Researcher: A phenylalanine on a strand of the Zymobacter palmae Wall-associated kinase 3-like protein faces the first helix of a 66-residue minibinder.

The target is: MQDIHRFEATSVSCFSENGVDIIGLSDDDQEPEHFVVLMQMREDGIPGEQSIEMQTEATGRPVTEGFTAVRLARHHMEVALTEKWQELLGYGTIEVTLPERHEHQLLAQYLHLCLDNTAIELTIDN

The starting binder is: QNKRFLLILKQAMVSMKKIKLRRIFVKLLEEADDDDAEELIDDFRNAMEEIEEEEKEAEEEAKEAQ

Computed backbone of the complex, before any changes:
């Protein structure tokens, strides 16, 4: 099933805290109705143990094995869900329209920080 | 009060840390002998308590931001 869940982000957040790199996109930073959070924990003590997690309004909590690919374009970001989560949620892609003004280069940097050296495919358009 | 998404982000971060700590603990415990297992259990309890303190801090920060 290739249905698409679409929303428009007004908030794009990228930051690192306590060893976690985090990317958050939401339609409202005061009362979010739709959002995507992608995060990676840097683990110094266990080589090769990396875990990419995703949270949306539909998952309720951070989950592993949530997505297989991210594409960043100039005005939107796409997250391709795993087959498991596609079956649970009823759509295979989350497409987020980015606000006209946002820290696009920082978002690209954080996608690399979170996803490089993982099995998740990252495509950044110019 | 106008920081609800920040609270969501902070809570997701804490939840991720708990999940990863549990996974690491299980992996290490599977390979441990009896003496190492007791030390791992103590380390896990201490690490979990530290994460719970971070959770309390994040809740306070979200409430104070306005």
């Amino acid at each position: 099933m290739q249905d698409i869940h679409r929303f428009e982000a007004t908030s794009v957040s990228c930051f690192s805290e306590n060893g976690v790199d985090i990317i958050g996109l939401s339609d409202d930073d005061q009362e979010p109705e739709h959002f995507v959070v992608l995060m990676q924990m840097r683990e110094d003590g266990i080589p090769g143990e990396q875990s990419i997690e995703m949270q949306t309004e539909a998952t309720g909590r951070p989950v592993t094995e949530g997505f297989t690919a991210v594409r960043l374009a100039r005005h939107h970001m796409e997250v391709a869900l795993t087959e498991k989560w596609q079956e649970l949620l009823g759509y295979g892609t989350i497409e987020v329209t980015l606000p006209e003004r946002h820290e696009h280069q920082l978002l690209a940097q954080y996608l690399h920080l979170c996803l490089d050296n993982t099995a998740i495919e990252l495509t950044i358009d110019n | 009060q106008n920081k609800r998404f920040l609270l969501i982000l902070k809570q997701a971060m804490v939840s991720m840390k708990k999940i990863k700590l549990r996974r690491i603990f299980v992996k290490l415990l599977e390979e441990a002998d009896d003496d190492d297992a007791e030390e791992l259990i103590d380390d896990f309890r201490n690490a979990m308590e530290e994460i719970e303190e971070e959770e309390k801090e994040a809740e306070e920060e979200a409430k104070e931001a306005q």

Modeller: That is target F35, which meets binder F5 and I8. Further along, binder M16 and K20 lie against target M41. All structures and outcomes here are a model's predictions, plausible but unverified by measurement.

Researcher: How does R4M/L9Y/M16I/K17R change predicted binding?

Modeller: It erodes it. Originally, binder L9 rests on target F15, I22 and V37, and binder M16 on target M39 through M41. The variant has no reliable placement, so no single substitution can be blamed.

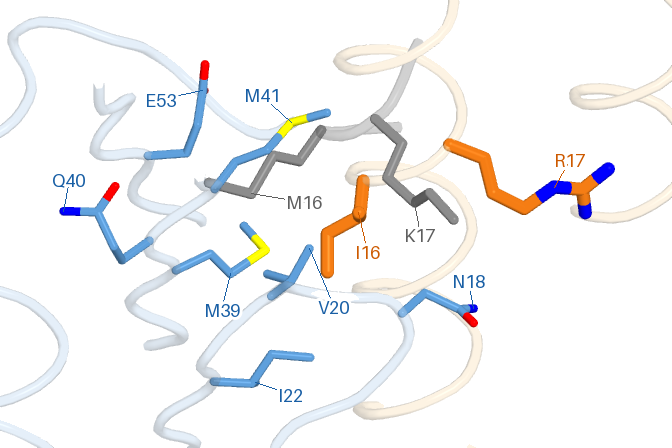
Binder M16I/K17R near target N18, V20, M39 and M41, with old side chains gray, new ones orange and target residues blue. Dashes in these pictures mark polar contacts in a single prediction; the text goes by what most predictions agree on, which may be fewer bonds.

Researcher: Is N2T/F5I/I8P/I24K predicted to outperform the start?

Modeller: No, it underperforms, and its position is uncertain. It removes the binder F5 ring from target G24, P32, F35 and V37, and proline may disrupt the helix, but neither effect is isolated.

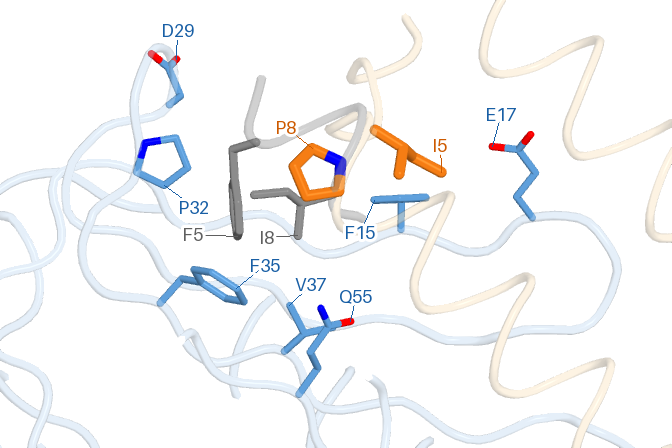
Binder F5I/I8P, laid onto the earlier design's pose, near target D29, P32, F35 and V37.

Researcher: Is A12L/K27N expected to bind more tightly?

Modeller: No, less tightly, with no dependable pose. Binder A12 sits against target M39, where leucine may not fit, though the change to binder K27, which grazes target E49, could also matter.

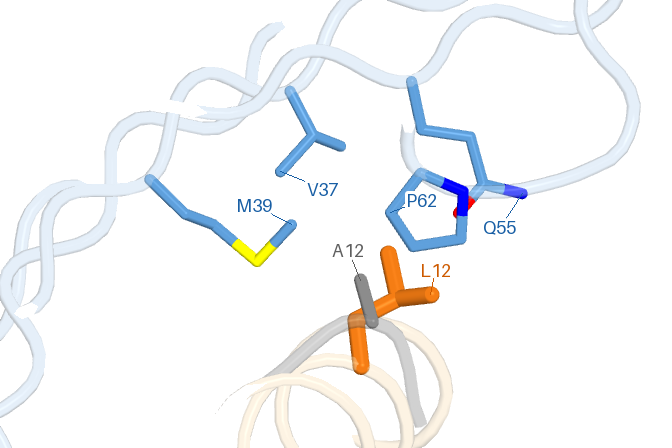
Binder A12L near target V37, M39, Q55 and P62.

Researcher: What does I19S do?

Modeller: It boosts predicted binding and is kept. Both side chains only brush target E53, so the contacts don't explain the gain. A small polar group may suit that acidic neighbour better.

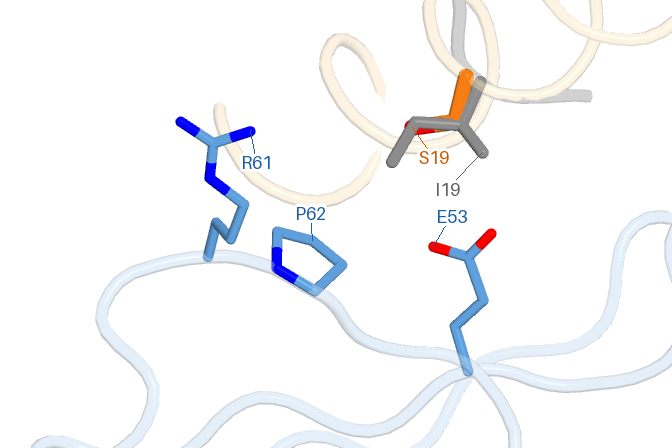
Binder I19S near target E53, R61 and P62.

Researcher: Does S19V outperform the best design so far?

Modeller: No, it is predicted to underperform, so serine stays. Valine also just brushes target E53, while binder L9 loses target I22 and binder K17 gains target N18. With isoleucine and valine both behind serine, branched hydrophobic residues seem ill suited here.

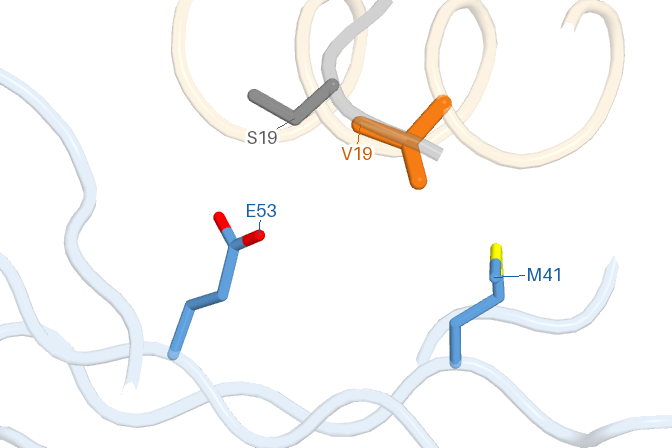
Binder S19V near target M41 and E53.

Researcher: Is K17R/K20F modelled as binding more tightly?

Modeller: Yes, more tightly, and both carry forward. Binder R17 adds target N18 and V20 to the lysine's contact with M41. Binder F20 keeps target M41 and trades I46 for R42, E43, E49 and Q50, while binder R23 gains a hydrogen bond to the target Q50 backbone. Broader packing probably helps, but the substitutions can't be separated.

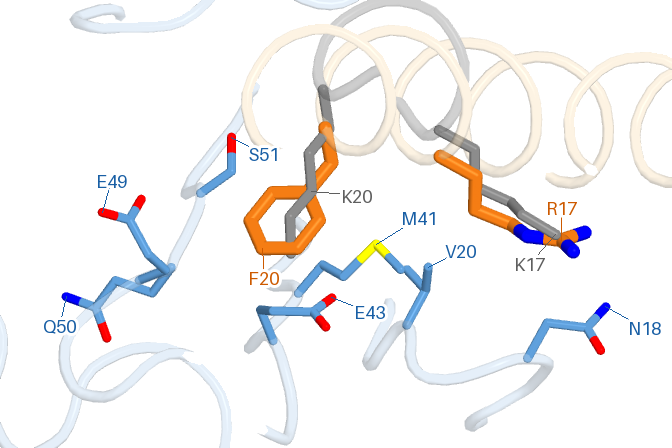
Binder K17R/K20F near target N18, V20, M41, E43 and Q50.

Researcher: How does N2S/K27R affect things?

Modeller: It leaves predicted binding as is and isn't kept. Binder residue 2 stays marginal, and arginine preserves the lysine's salt bridge to target E49. A new bridge from binder R4 to target E31 brings no evident benefit.

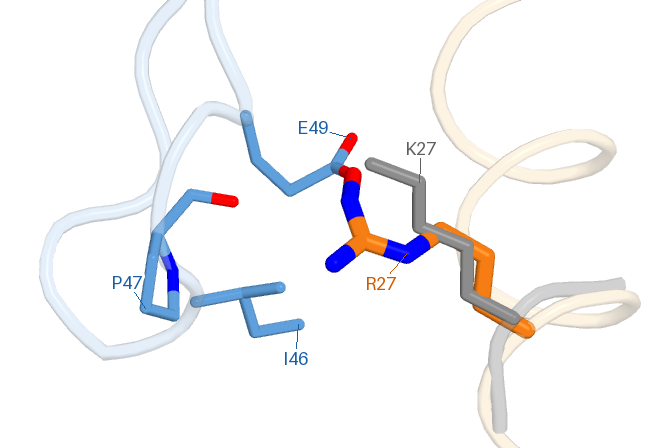
Binder K27R near target I46, P47 and E49.

Researcher: Does L9Y alone outperform the best design so far?

Modeller: No, it underperforms badly in the prediction and can't be placed with confidence. Leucine fits among target F15, I22 and V37, a greasy patch that probably lacks room for a ring and hydroxyl.

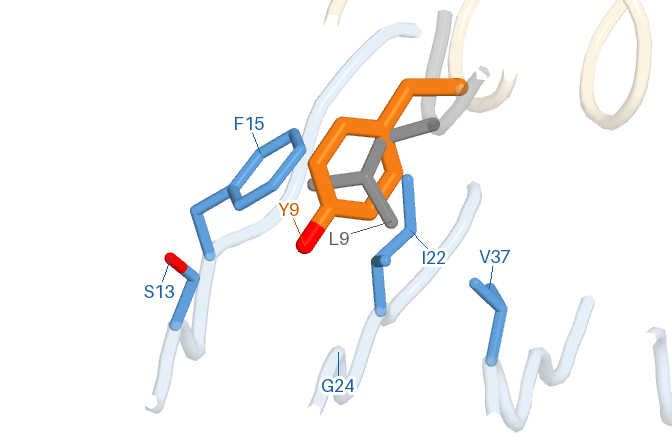
Binder L9Y near target F15, I22 and V37.

Researcher: Is M16Y/F20Y/R23K/A58T expected to bind more tightly?

Modeller: Yes, more tightly, and all are kept. Binder Y16 retains most of methionine's packing and adds hydrogen bonds to the target backbone at M41 and S51. Binder Y20 now lies on target M41, I46 and S51 and bonds to the G45 backbone. At binder position 23, the salt bridge moves from target E49 to E53, which binder S19 also hydrogen-bonds. Binder T58 makes no lasting contact. Tyrosine plausibly suits this mix of greasy side chains and exposed backbone, though the credit belongs to the group.

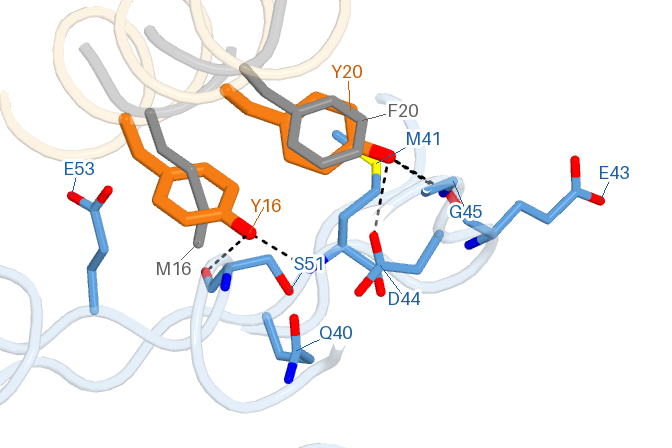
Binder M16Y/F20Y near target M41, G45, S51 and E53.

Researcher: What is the effect of I24M/K27L?

Modeller: Predicted binding is about unchanged, so neither is adopted. Binder M24 touches target I46 as well as isoleucine's partner G45, and binder residue 27 still only skims that loop.

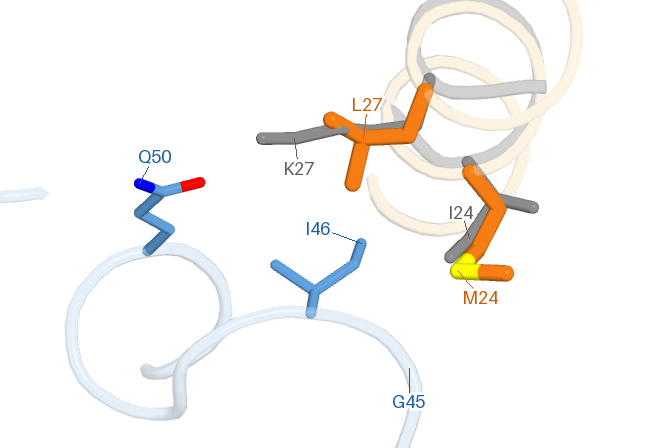
Binder I24M/K27L near target G45, I46 and Q50.

Researcher: Does R17E outperform the best design so far?

Modeller: No, it is predicted to underperform. Glutamate keeps the contact with target N18 and adds a hydrogen bond, but binder E54 now lies close to target E17. Repulsion near this acidic surface may outweigh the bond.

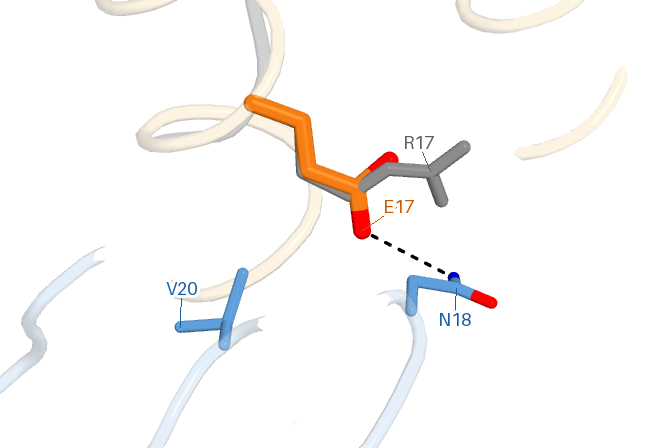
Binder R17E near target N18 and V20.

Researcher: Is R4K/F5Y/I8T/M13H predicted to bind more tightly?

Modeller: No, far less tightly, with no trustworthy pose. Binder F5 and I8 cover target P32 and F35, so making both more polar may be costly, although the other substitutions could contribute.

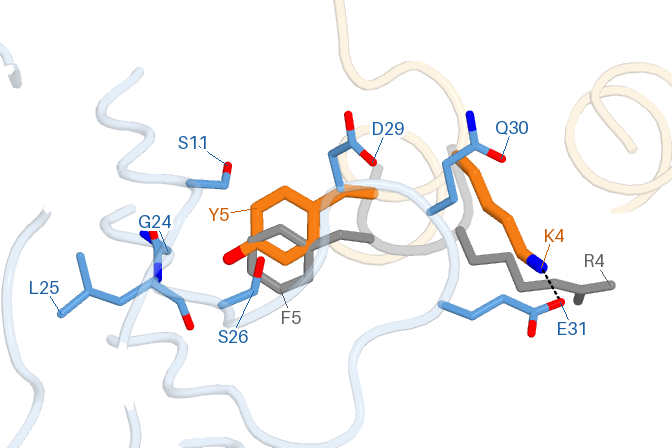
Binder R4K/F5Y near target G24, S26, D29 and Q30.

Researcher: How does F5Y/L9F/R17F/K23E change predicted binding?

Modeller: It erodes it severely, and the placement is unresolved. Larger side chains at binder positions 5 and 9 may crowd the sheet, and binder E23 puts an acid where lysine pairs with target E53. Their separate costs are unknown.

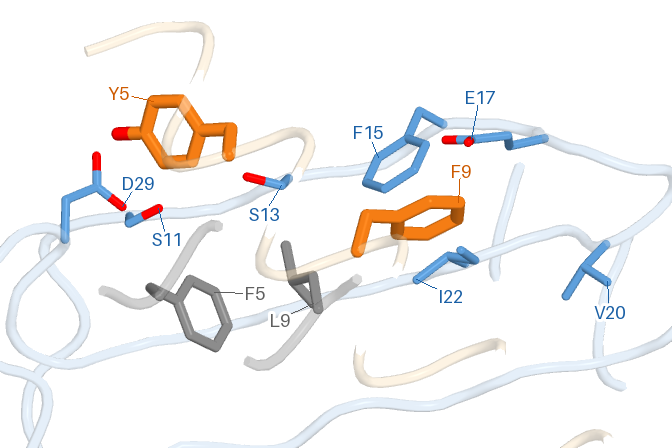
Binder F5Y/L9F, laid onto the earlier design's pose, near target S11, F15, I22 and D29.

Researcher: Is R4H/K23R expected to outperform the best design so far?

Modeller: No, it underperforms. Binder H4 hydrogen-bonds to target Q30 but gives up R4's backbone bond to target D29 and its packing against P32. Binder R23 keeps the lysine's partners, while binder I24 loses target G45. Those losses may be responsible, despite a regained salt bridge from binder K10 to target E17.

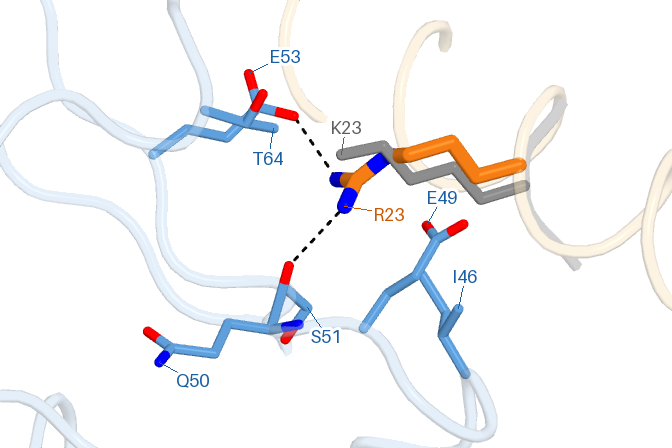
Binder K23R near target I46, Q50 and E53.

Researcher: Is N2S/L9V modelled as binding more tightly?

Modeller: No, about as tightly, and it isn't retained. Binder residue 2 stays peripheral, and binder V9 holds target F15 but loses V37. This position seems to tolerate shrinking better than enlargement.

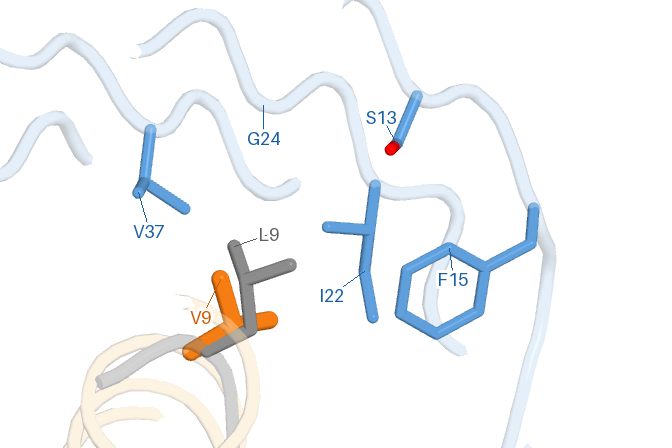
Binder L9V near target F15, I22 and V37.

Researcher: What does K3T/M13N do?

Modeller: It boosts predicted binding, and both carry forward. Binder T3 settles against target D29 and Q30, which lysine hardly reaches. Binder N13 keeps methionine's contact with target I22, loses V20 and hydrogen-bonds to the target E17 backbone. Either shorter polar side chain could account for the gain.

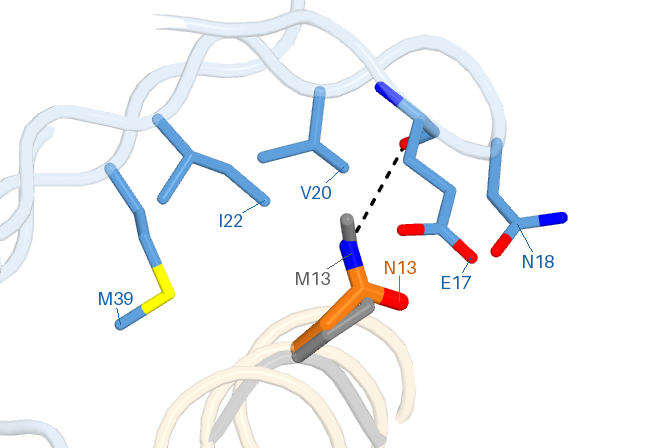
Binder M13N near target E17, V20 and I22.

Researcher: Does D36E/E53A, on the binder's second helix, outperform the best design so far?

Modeller: No, they are predicted to perform alike, so it is set aside. Neither position steadily touches the target before or after.

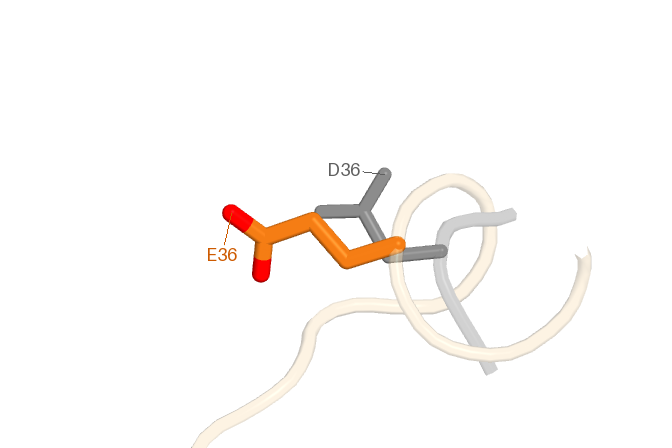
Binder D36E, with no target residue close enough to be drawn.

Researcher: Which design comes out best overall?

Modeller: The one carrying K3T/M13N/M16Y/K17R/I19S/K20Y/R23K/A58T. Its predicted binding is far better than the start's, and its interface is confidently modelled.

Its sequence is: QNTRFLLILKQANVSYRKSYLRKIFVKLLEEADDDDAEELIDDFRNAMEEIEEEEKETEEEAKEAQ

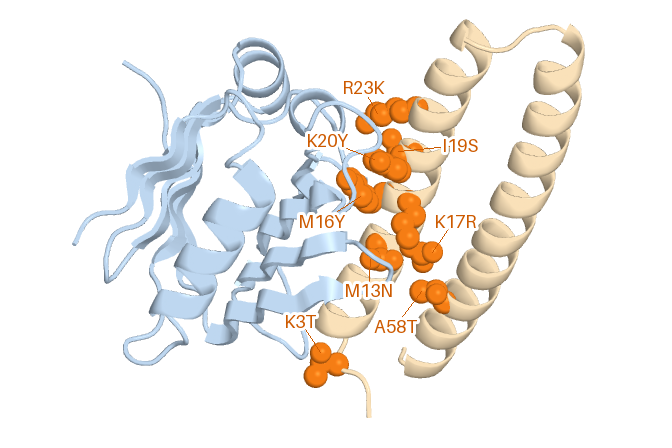
The whole final complex, with the target pale blue, the binder pale orange and side chains that differ from the start as orange spheres.

Researcher: What does this target want from a binder?

Modeller: The predictions favor a helix that combines hydrophobic packing with hydrogen bonds to the target's backbone. Binder F5 and I8 cover the patch around target F35, with leucine or valine at binder position 9 against target F15 and a small A12 against target M39. Binder N13, Y16 and Y20 bond to the backbone of target E17, M41, G45 and S51. A small polar S19 and a positive K23 on the binder meet target E53, while binder T3 and R4 hold the loop at target D29 and binder R17 lies beside target N18.

They disfavor tyrosine at binder position 9, glutamate at 17 and branched hydrophobic residues at 19. Less certainly, because these substitutions come only in groups, they argue against replacing binder R4 or F5, putting proline or threonine at 8, enlarging 12 or making 23 acidic.